Student: Which surface of the target, a DUF1653 domain-containing protein, does this antibody Fv cover? Here are the sequences.

Target: MGIEGRFLDRFHRLPNGYCLGRYQGRRWGVTKKAAKDERRFWLYAEELGGSDFVSLNLYRGSQGRFYLRPCEMAEAKVRRFVLGFHPEPHRIS

Starting design: VH: QVQLVQSGAEVKKPGASVKVSCKAFGYTFTHHAIHWVRQAPGQGLEWVGWIRAINGKTNYAQKFQGRVTMTRDTSISTAYMELSRLRSDDTAVYYCARKGQESTTLDIWGQGTMVTVSS VL: DIQMTQSPSSVSASVGDRVTIACRASESIKNFLNWYQQRPGKAPQLLIYAAEFLESGVPSRFSGSGSGTDFTLTINSLQPEDFATYYCQQNVSPLKTFGGGTKLEIK

Structure prediction before any mutation:
């Protein structure tokens, strides 16, 4: 599976709604939403107890290609987050 | 109602500065960036820059680097754009616009502030 | 900087007509293109984002297509309120650029 395939796989495995987890040794809260058409996705994540955050949109174009759009931050930052974030069990809303 | 309300029209002489305000209503101000876009009479839209409301980080178009300063006051949900060393070709309507959190777009716009620079 | 070229600069049409407006980028912008409508004397309003998705509340007679460098906005069955200026905007971070606009006038 290529690097893009790994990103999409990990992104789509994230639960819709809010979840807690760990990234680079820190606790993070992550919200993922998907539109009903399954073509528009967004993710907002914030470091708990700190000031860092991650924000992105993901679009599936009409030809099936996915487009990653970071929100005022580097693409590498959002890719590293999605690839490196480890969700914890569903115990927190 | 979600809206952005800007300060009133300004008339300035060349060399002066102007500071335009943009007050946000009906949404959590710190969750969004504010972009500034200007439009000279009879011309198209020109992006000036953005400010991230939560931490004040800015990014300016190269054309305005060194002349523009964007700030905000989170206690009153207000963003500001100050443009210095004004010249006649800075005459324009200046808009503030909110960046949508879920769509990466400019989804809510202020009414615009006319800035006229004349000698 | 990424240059955005809109064509035509103006178009005359009648209520009920179908109109297509083109926008071309000087280099690939993937699907990161937005369309805005500006009625005379008003602030711009978002119509379409990511090339093809309608903003909430936008009538379905508007549609967008394209990816890479070539994009179109289509308005089916023009209504009186559609006579306005239309701008495309490339949305590749951090710089934003707008097209020069297309003025849609009543024939």
């Amino acid at each position: 599976m290529g690097i893009e395939g790994r990103f999409l796989d990990r992104f789509h495995r994230l639960p819709n709604g809010y979840c807690l987890g760990r990234y680079q040794g820190r606790r993070w809260g992550v919200t993922k939403k998907a539109a009903k058409d399954e073509r528009r996705f967004w993710l907002y994540a914030e470091e708990l107890g700190g000031s860092d955050f991650v924000s992105l949109n993901l679009y599936r174009g009409s030809q099936g290609r996915f487009y990653l759009r970071p929100c005022e931050m580097a693409e590498a930052k959002v890719r590293r987050f999605v690839l490196g974030f480890h969700p914890e069990p569903h115990r927190i809303s | 109602q979600v809206q952005l309300v800007q300060s009133g029209a300004e008339v300035k002489k060349p060399g002066a500065s102007v500071k335009v305000s943009c007050k946000a209503f009906g949404y959590t101000f710190t969750h969004h960036a504010i972009h500034w876009v200007r439009q000279a009479p009879g011309q198209g839209l020109e992006w000036v820059g953005w400010i991230r409301a939560i931490n004040g980080k800015t990014n300016y178009a190269q054309k305005f680097q060194g002349r523009v300063t964007m700030t905000r006051d989170t206690s009153i949900s207000t963003a500001y754009m100050e443009l210095s060393r004004l010249r006649s070709d800075d005459t324009a309507v200046y808009y503030c616009a909110r960046k949508g959190q879920e769509s990466t777009t400019l989804d809510i716009w202020g009414q615009g502030t006319m800035v006229t620079v004349s000698s | 900087d990424i240059q955005m070229t809109q064509s035509p600069s103006s178009v005359s049409a009648s209520v009920g007509d179908r109109v297509t407006i083109a926008c071309r980028a000087s280099e690939s912008i993937k699907n990161f293109l937005n369309w805005y409508q500006q009625r005379p004397g008003k602030a711009p309003q978002l119509l379409i984002y990511a090339a093809e998705f309608l903003e909430s509340g936008v009538p379905s007679r508007f549609s967008g297509s394209g990816s890479g460098t070539d994009f179109t906005l289509t308005i089916n069955s023009l209504q009186p309120e559609d006579f306005a200026t239309y701008y495309c905007q490339q949305n590749v971070s951090p710089l934003k650029t707008f097209g020069g606009g297309t003025k849609l006038e009543i024939k």

Tutor: It covers a face of strands and adjoining loops. The light chain (LC) lies over Y59, Y67 and the arginines R39, R40 and R69, while the heavy chain (HC) reaches W42, F53, N57 and E72. Residues without a chain label are the target's, and numbering runs sequentially along each chain, not by an antibody scheme. All structures and outcomes here are a model's predictions, untested by experiment.

Student: What happens with LC N31W in CDR-L1 and LC Y49W in the framework?

Tutor: The pair is predicted to diminish binding greatly. Originally LC N31 rests against Y67, while LC Y49 hydrogen-bonds to R40 and touches Y59. The variant cannot be placed reliably. Two bulky indoles may crowd this patch, though neither can be blamed alone. The start remains our working design.

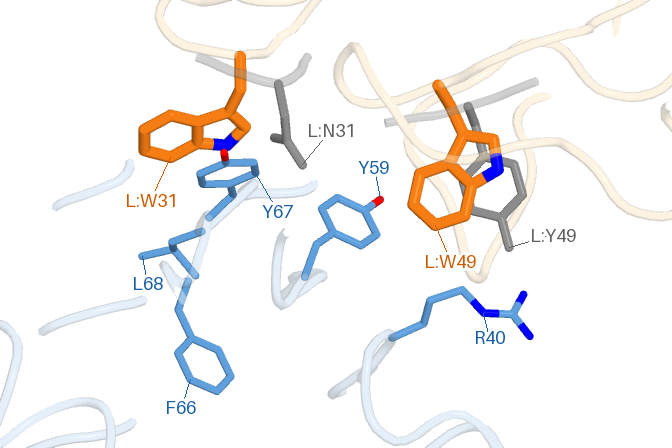
LC Y49W and LC N31W near R40, Y59 and Y67, with old side chains gray, new ones orange and target residues blue. Only one of the repeated predictions is pictured each time, with dashes for its possible hydrogen bonds; the text follows the consensus of the predictions, so the two can differ.

Student: How about LC F32I in CDR-L1 with LC E52L in CDR-L2?

Tutor: That scores below the working design. The isoleucine keeps the ring's contact with R69 but trades Y67 for Y59. Leucine cannot make the glutamate's salt bridge to R39 or its hydrogen bond to the S62 backbone. Either loss could matter.

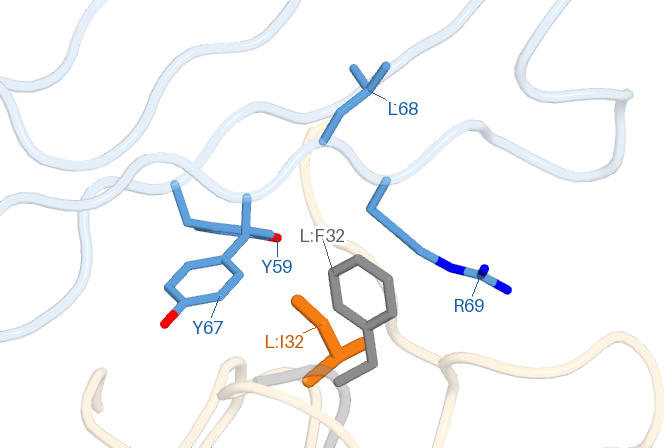
LC F32I beside Y59, Y67 and R69.

Student: And HC T104S in CDR-H3, with LC K30E and LC S93G?

Tutor: The prediction is essentially level, so none is kept. Serine preserves the hydrogen bond to N57 but gives up threonine's contact with R69. LC E30 stays against Y67 and adds a salt bridge to R65, without evident net benefit. LC position 93, in CDR-L3, only grazes R69 either way.

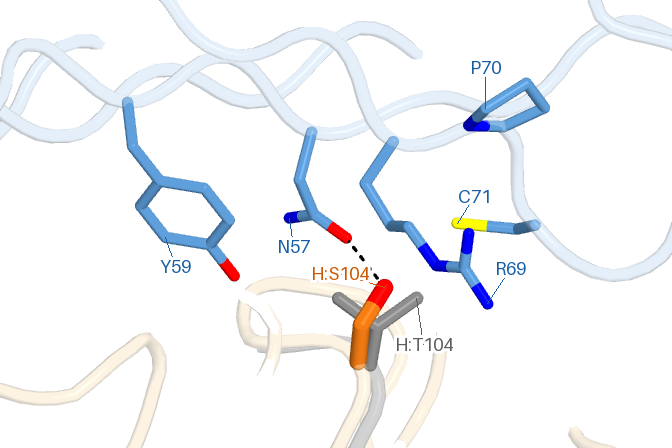
HC T104S with N57, Y59 and R69.

Student: What of HC E102D, LC A50N, LC E52Y and LC S93Y?

Tutor: This step comes out far behind in the prediction. In the working design, HC E102 pairs with K33 and lies against W42, LC A50 meets Y59, and LC E52 pairs with R39. No dependable arrangement emerges for the variant, so a shortened acid, a lost charge and crowding are only possible causes.

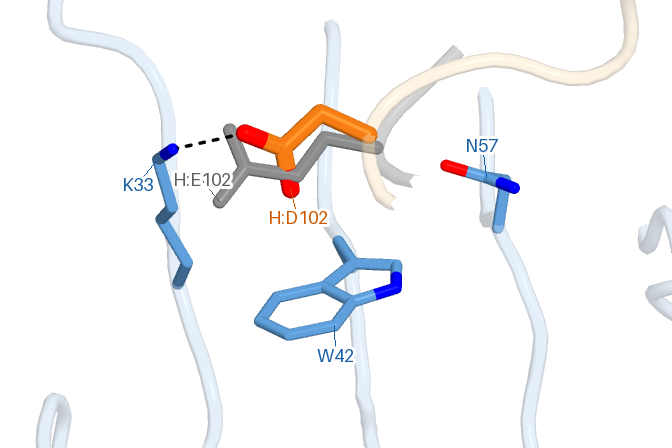
HC E102D near K33, W42 and N57.

Student: Suppose HC E102D comes with HC A33R, HC K99S and LC F53Q instead?

Tutor: That is predicted to be severely damaging. It removes the lysine that pairs with E72 and the ring lying across R39, R40 and Y59, and puts arginine where alanine had no steady partner. The model cannot settle on a complex, leaving the new contacts unknown.

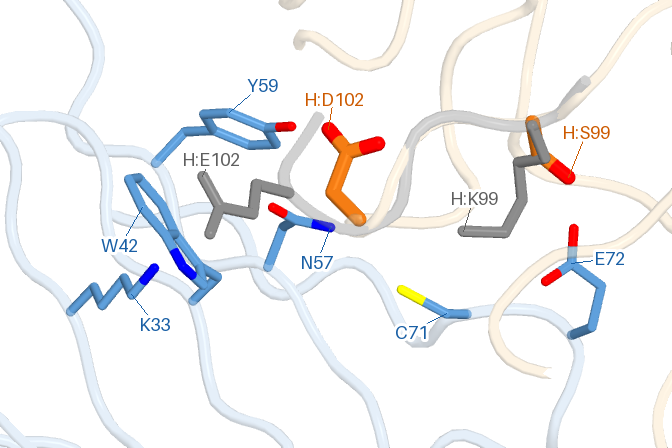
HC E102D and HC K99S laid onto the earlier design's pose, near K33, W42 and E72.

Student: What do the neighbouring replacements LC N31V and LC F32Q do?

Tutor: They make the design less likely to bind, by the model. Valine still touches Y67. Glutamine hydrogen-bonds to R69 but loses phenylalanine's contact with Y67, as isoleucine did. Perhaps a flat ring serves the tyrosine and arginine together better than these side chains can.

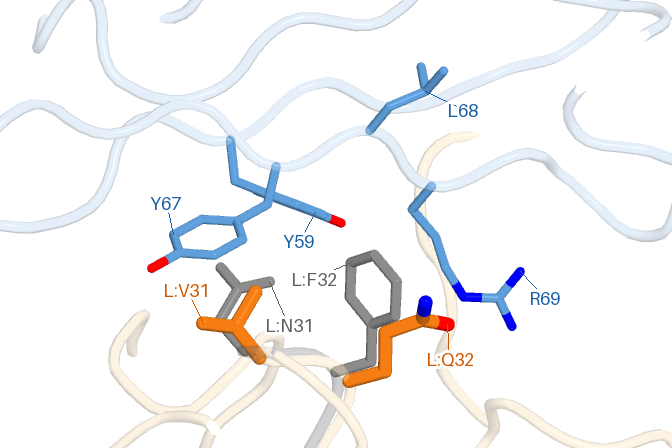
LC F32Q and LC N31V beside Y59, Y67 and R69.

Student: How does HC R52F in CDR-H2 fare with HC T104S and LC K30E?

Tutor: It is predicted to be tolerated, scoring about the same, and the working design stands. Phenylalanine keeps arginine's contact with target F53 but loses the hydrogen bond to the E72 backbone. HC S104 bonds to N57 through its backbone, and LC E30 again pairs with R65. The arginine thus looks dispensable in this combination.

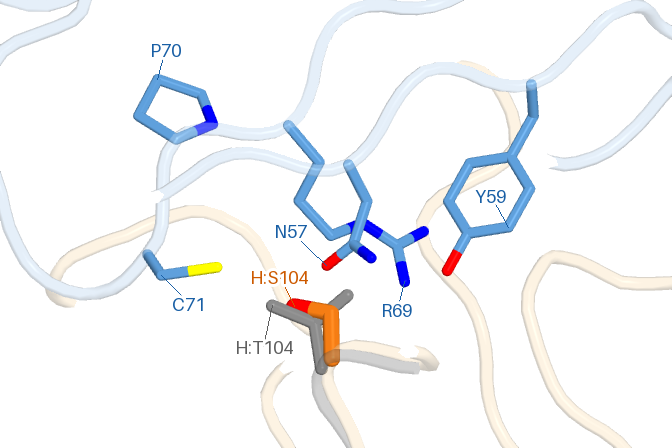
HC T104S among N57, R69 and C71.

Student: And HC R52K, HC S103G, LC F32W and LC F53T?

Tutor: These score far below the working design, with no trustworthy placement. Threonine removes the ring covering R39, R40 and Y59, tryptophan enlarges the one beside Y67, and glycine may loosen CDR-H3. Their effects cannot be separated from each other or from the lysine's.

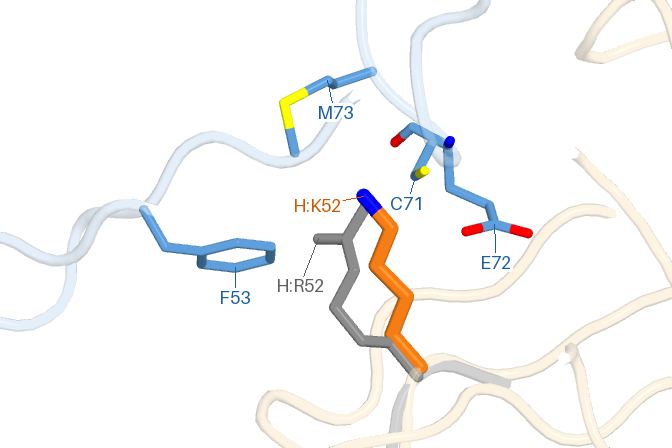
HC R52K laid onto the earlier design's pose, near target F53 and E72.

Student: What about LC K30V, LC F32I, LC A50H and LC E52S?

Tutor: Predicted binding diminishes sharply. The original residues touch Y67, R69, Y59 and R39, so much of the light chain's footing changes at once. The variant's position is uncertain, but histidine might crowd Y59, and serine cannot supply a charge for R39.

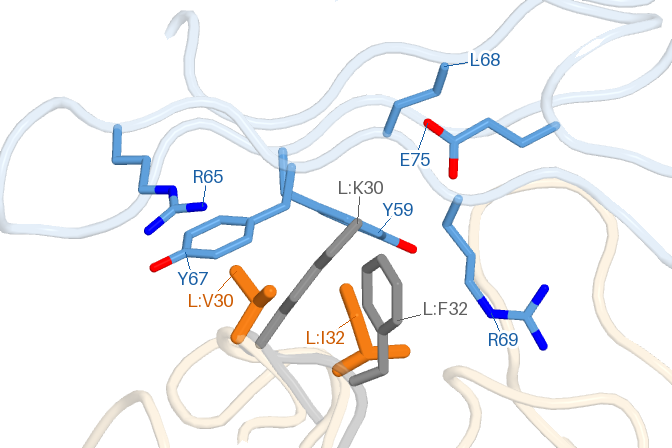
LC F32I and LC K30V laid onto the earlier design's pose, near R65, Y67 and R69.

Student: What follows from LC N31F, LC Y49N and LC F53P?

Tutor: The variant comes out behind in the prediction. LC F31 extends beyond Y67 to Y59 and G61, but LC N49 loses the hydrogen bond to R40 and scarcely reaches Y59, while LC P53 retains only R40. Losing two rings over this patch plausibly outweighs gaining one nearby.

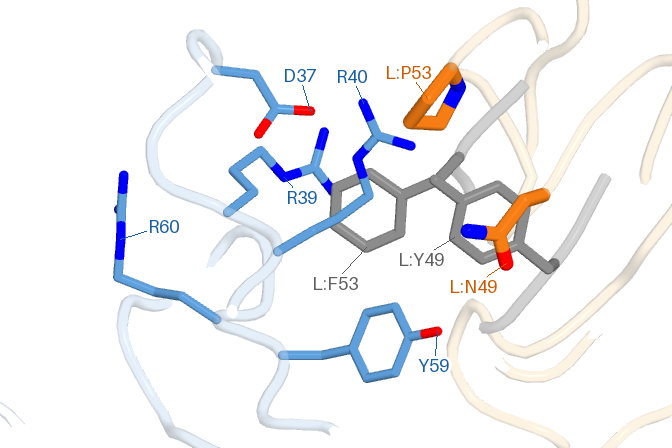
LC F53P and LC Y49N with R39, R40 and Y59.

Student: How about HC I54K in CDR-H2 with LC N31I?

Tutor: The pair is predicted to boost binding, and both enter the working design. LC I31 touches Y59 as well as Y67, and LC F32 now reaches Y59 too, although LC E52 loses its bond to S62. A branched hydrocarbon may suit the two tyrosines. HC K54 only brushes Y44 and E46, where isoleucine had no steady contact, but neither replacement is isolated.

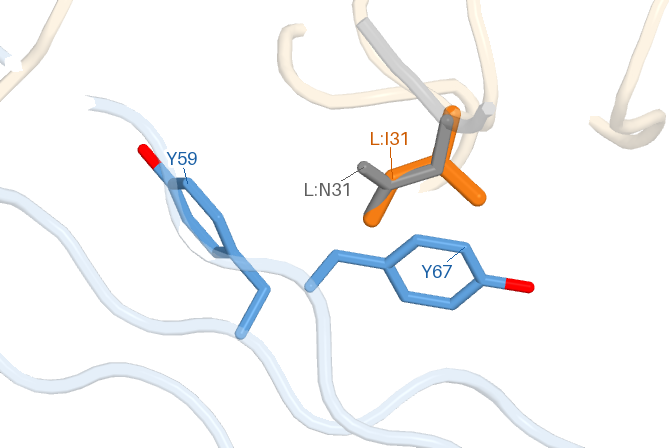
LC N31I beside Y59 and Y67.

Student: What does HC T104S do alongside LC N91L and LC V92N in CDR-L3?

Tutor: This step scores above the working design and replaces it. Where threonine leaned on N57 and R69, serine hydrogen-bonds to N57 through both side chain and backbone. HC Q101 and HC S103 gain backbone bonds to N57 and Y59, respectively. LC L91 keeps the backbone bond to R69, and LC N92 adds one. Since the serine brought no gain in earlier combinations, its surroundings probably matter.

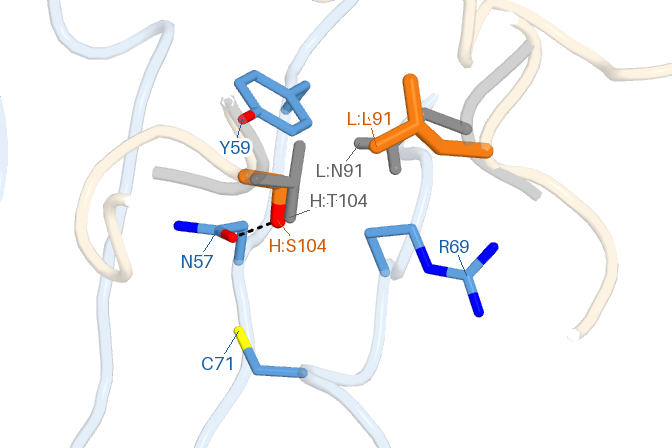
HC T104S and LC N91L near N57, Y59 and R69.

Student: And HC K54H with HC E102V?

Tutor: Binding becomes less likely, by the model. In the working design HC K54 now pairs with E46, and HC E102 with K33. Histidine and valine preserve contact with target F53 and W42, respectively, but both salt bridges vanish, suggesting that at least one contributes.

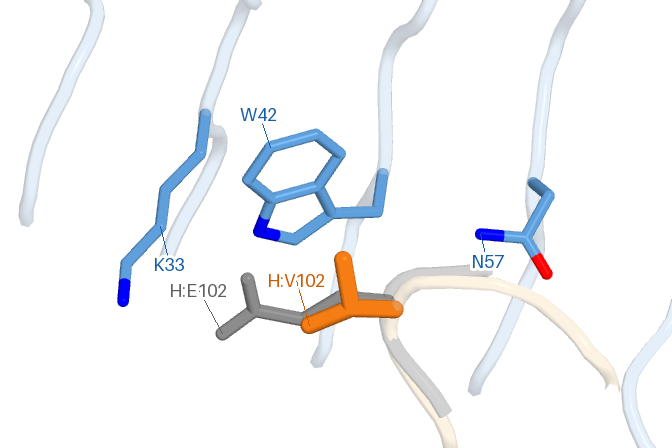
HC E102V with K33, W42 and N57.

Student: What of HC S104R, LC F32W, LC A50L and LC S93Q?

Tutor: Together they are predicted to be highly damaging. The contacts do not explain this well: arginine still bonds to N57 and adds R69 and C71, tryptophan and leucine keep their predecessors' partners, and glutamine loses only a glancing touch on R69. The added bulk may shift the heavy chain, which loses some contact with target F53, E72 and W42.

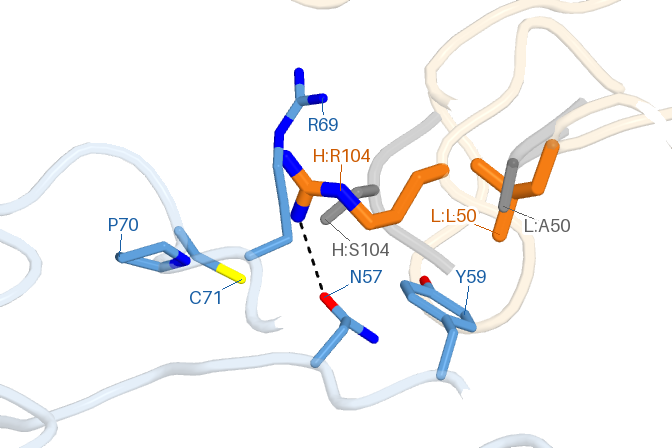
HC S104R and LC A50L near N57, Y59 and R69.

Student: How do HC H31K in CDR-H1, HC R52A, LC L33V and LC K96W fare?

Tutor: They come out ahead in the prediction, and all are carried forward. HC K31 reaches Y44, where histidine had no steady partner. HC A52 gives up arginine's hydrogen bond but sits against target F53 and E72, while HC N55 gains contact with target F53. LC W96 removes a positive charge near R69, plausibly easing repulsion. LC position 33 makes no lasting contact before or after. The credit belongs to the set.

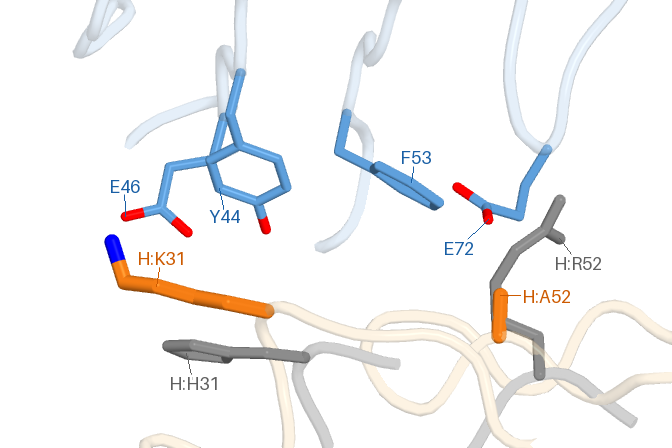
HC R52A and HC H31K near target Y44, F53 and E72.

Student: And restoring starting residues through HC K31H, HC A52R, LC I31N and LC L91N?

Tutor: That scores below the working design, which stays. HC H31 lets go of Y44 and LC N31 of Y59, while LC N91 holds R69 as leucine did. HC R52 regains its bond to the E72 backbone, but HC K54 exchanges contact with S51 and target F53 for a bond to Y44. The added hydrogen bonds apparently do not repay the lost packing.

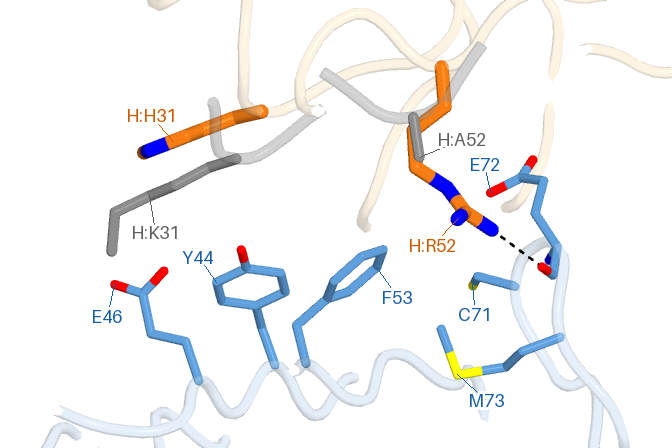
HC A52R and HC K31H near target Y44, F53 and E72.

Student: Which design is best overall?

Tutor: The one carrying H31K, R52A, I54K and T104S on HC, and N31I, L33V, N91L, V92N and K96W on LC. It scores far above the start, with a confidently predicted interface.

Its sequence: VH: QVQLVQSGAEVKKPGASVKVSCKAFGYTFTKHAIHWVRQAPGQGLEWVGWIAAKNGKTNYAQKFQGRVTMTRDTSISTAYMELSRLRSDDTAVYYCARKGQESSTLDIWGQGTMVTVSS VL: DIQMTQSPSSVSASVGDRVTIACRASESIKIFVNWYQQRPGKAPQLLIYAAEFLESGVPSRFSGSGSGTDFTLTINSLQPEDFATYYCQQLNSPLWTFGGGTKLEIK

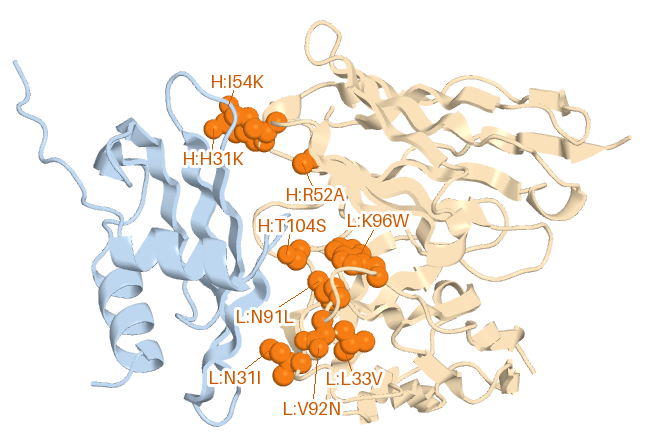
The whole final complex, with the target pale blue, the binder pale orange and side chains that differ from the start as orange spheres.

Student: So what does this target want from a binder?

Tutor: The predictions favor nonpolar and aromatic cover for its tyrosines and arginines: LC I31 and LC F32 over Y59 and Y67, and LC Y49 and LC F53 over R40 and Y59. They favor complementary charges, with LC E52 facing R39, HC K54 facing E46 and HC K99 facing E72. CDR-H3 lays HC E102 against W42 and makes backbone hydrogen bonds to N57 and Y59, while the LC L91 backbone holds R69. Small side chains appear to suit HC positions 52 and 104 and LC position 50.

They disfavor combinations that strip away the light chain's rings, break salt bridges or enlarge LC A50 and HC S104, and a positive charge beside R69 may be best avoided. Because every step combines replacements, each of these preferences remains an inference.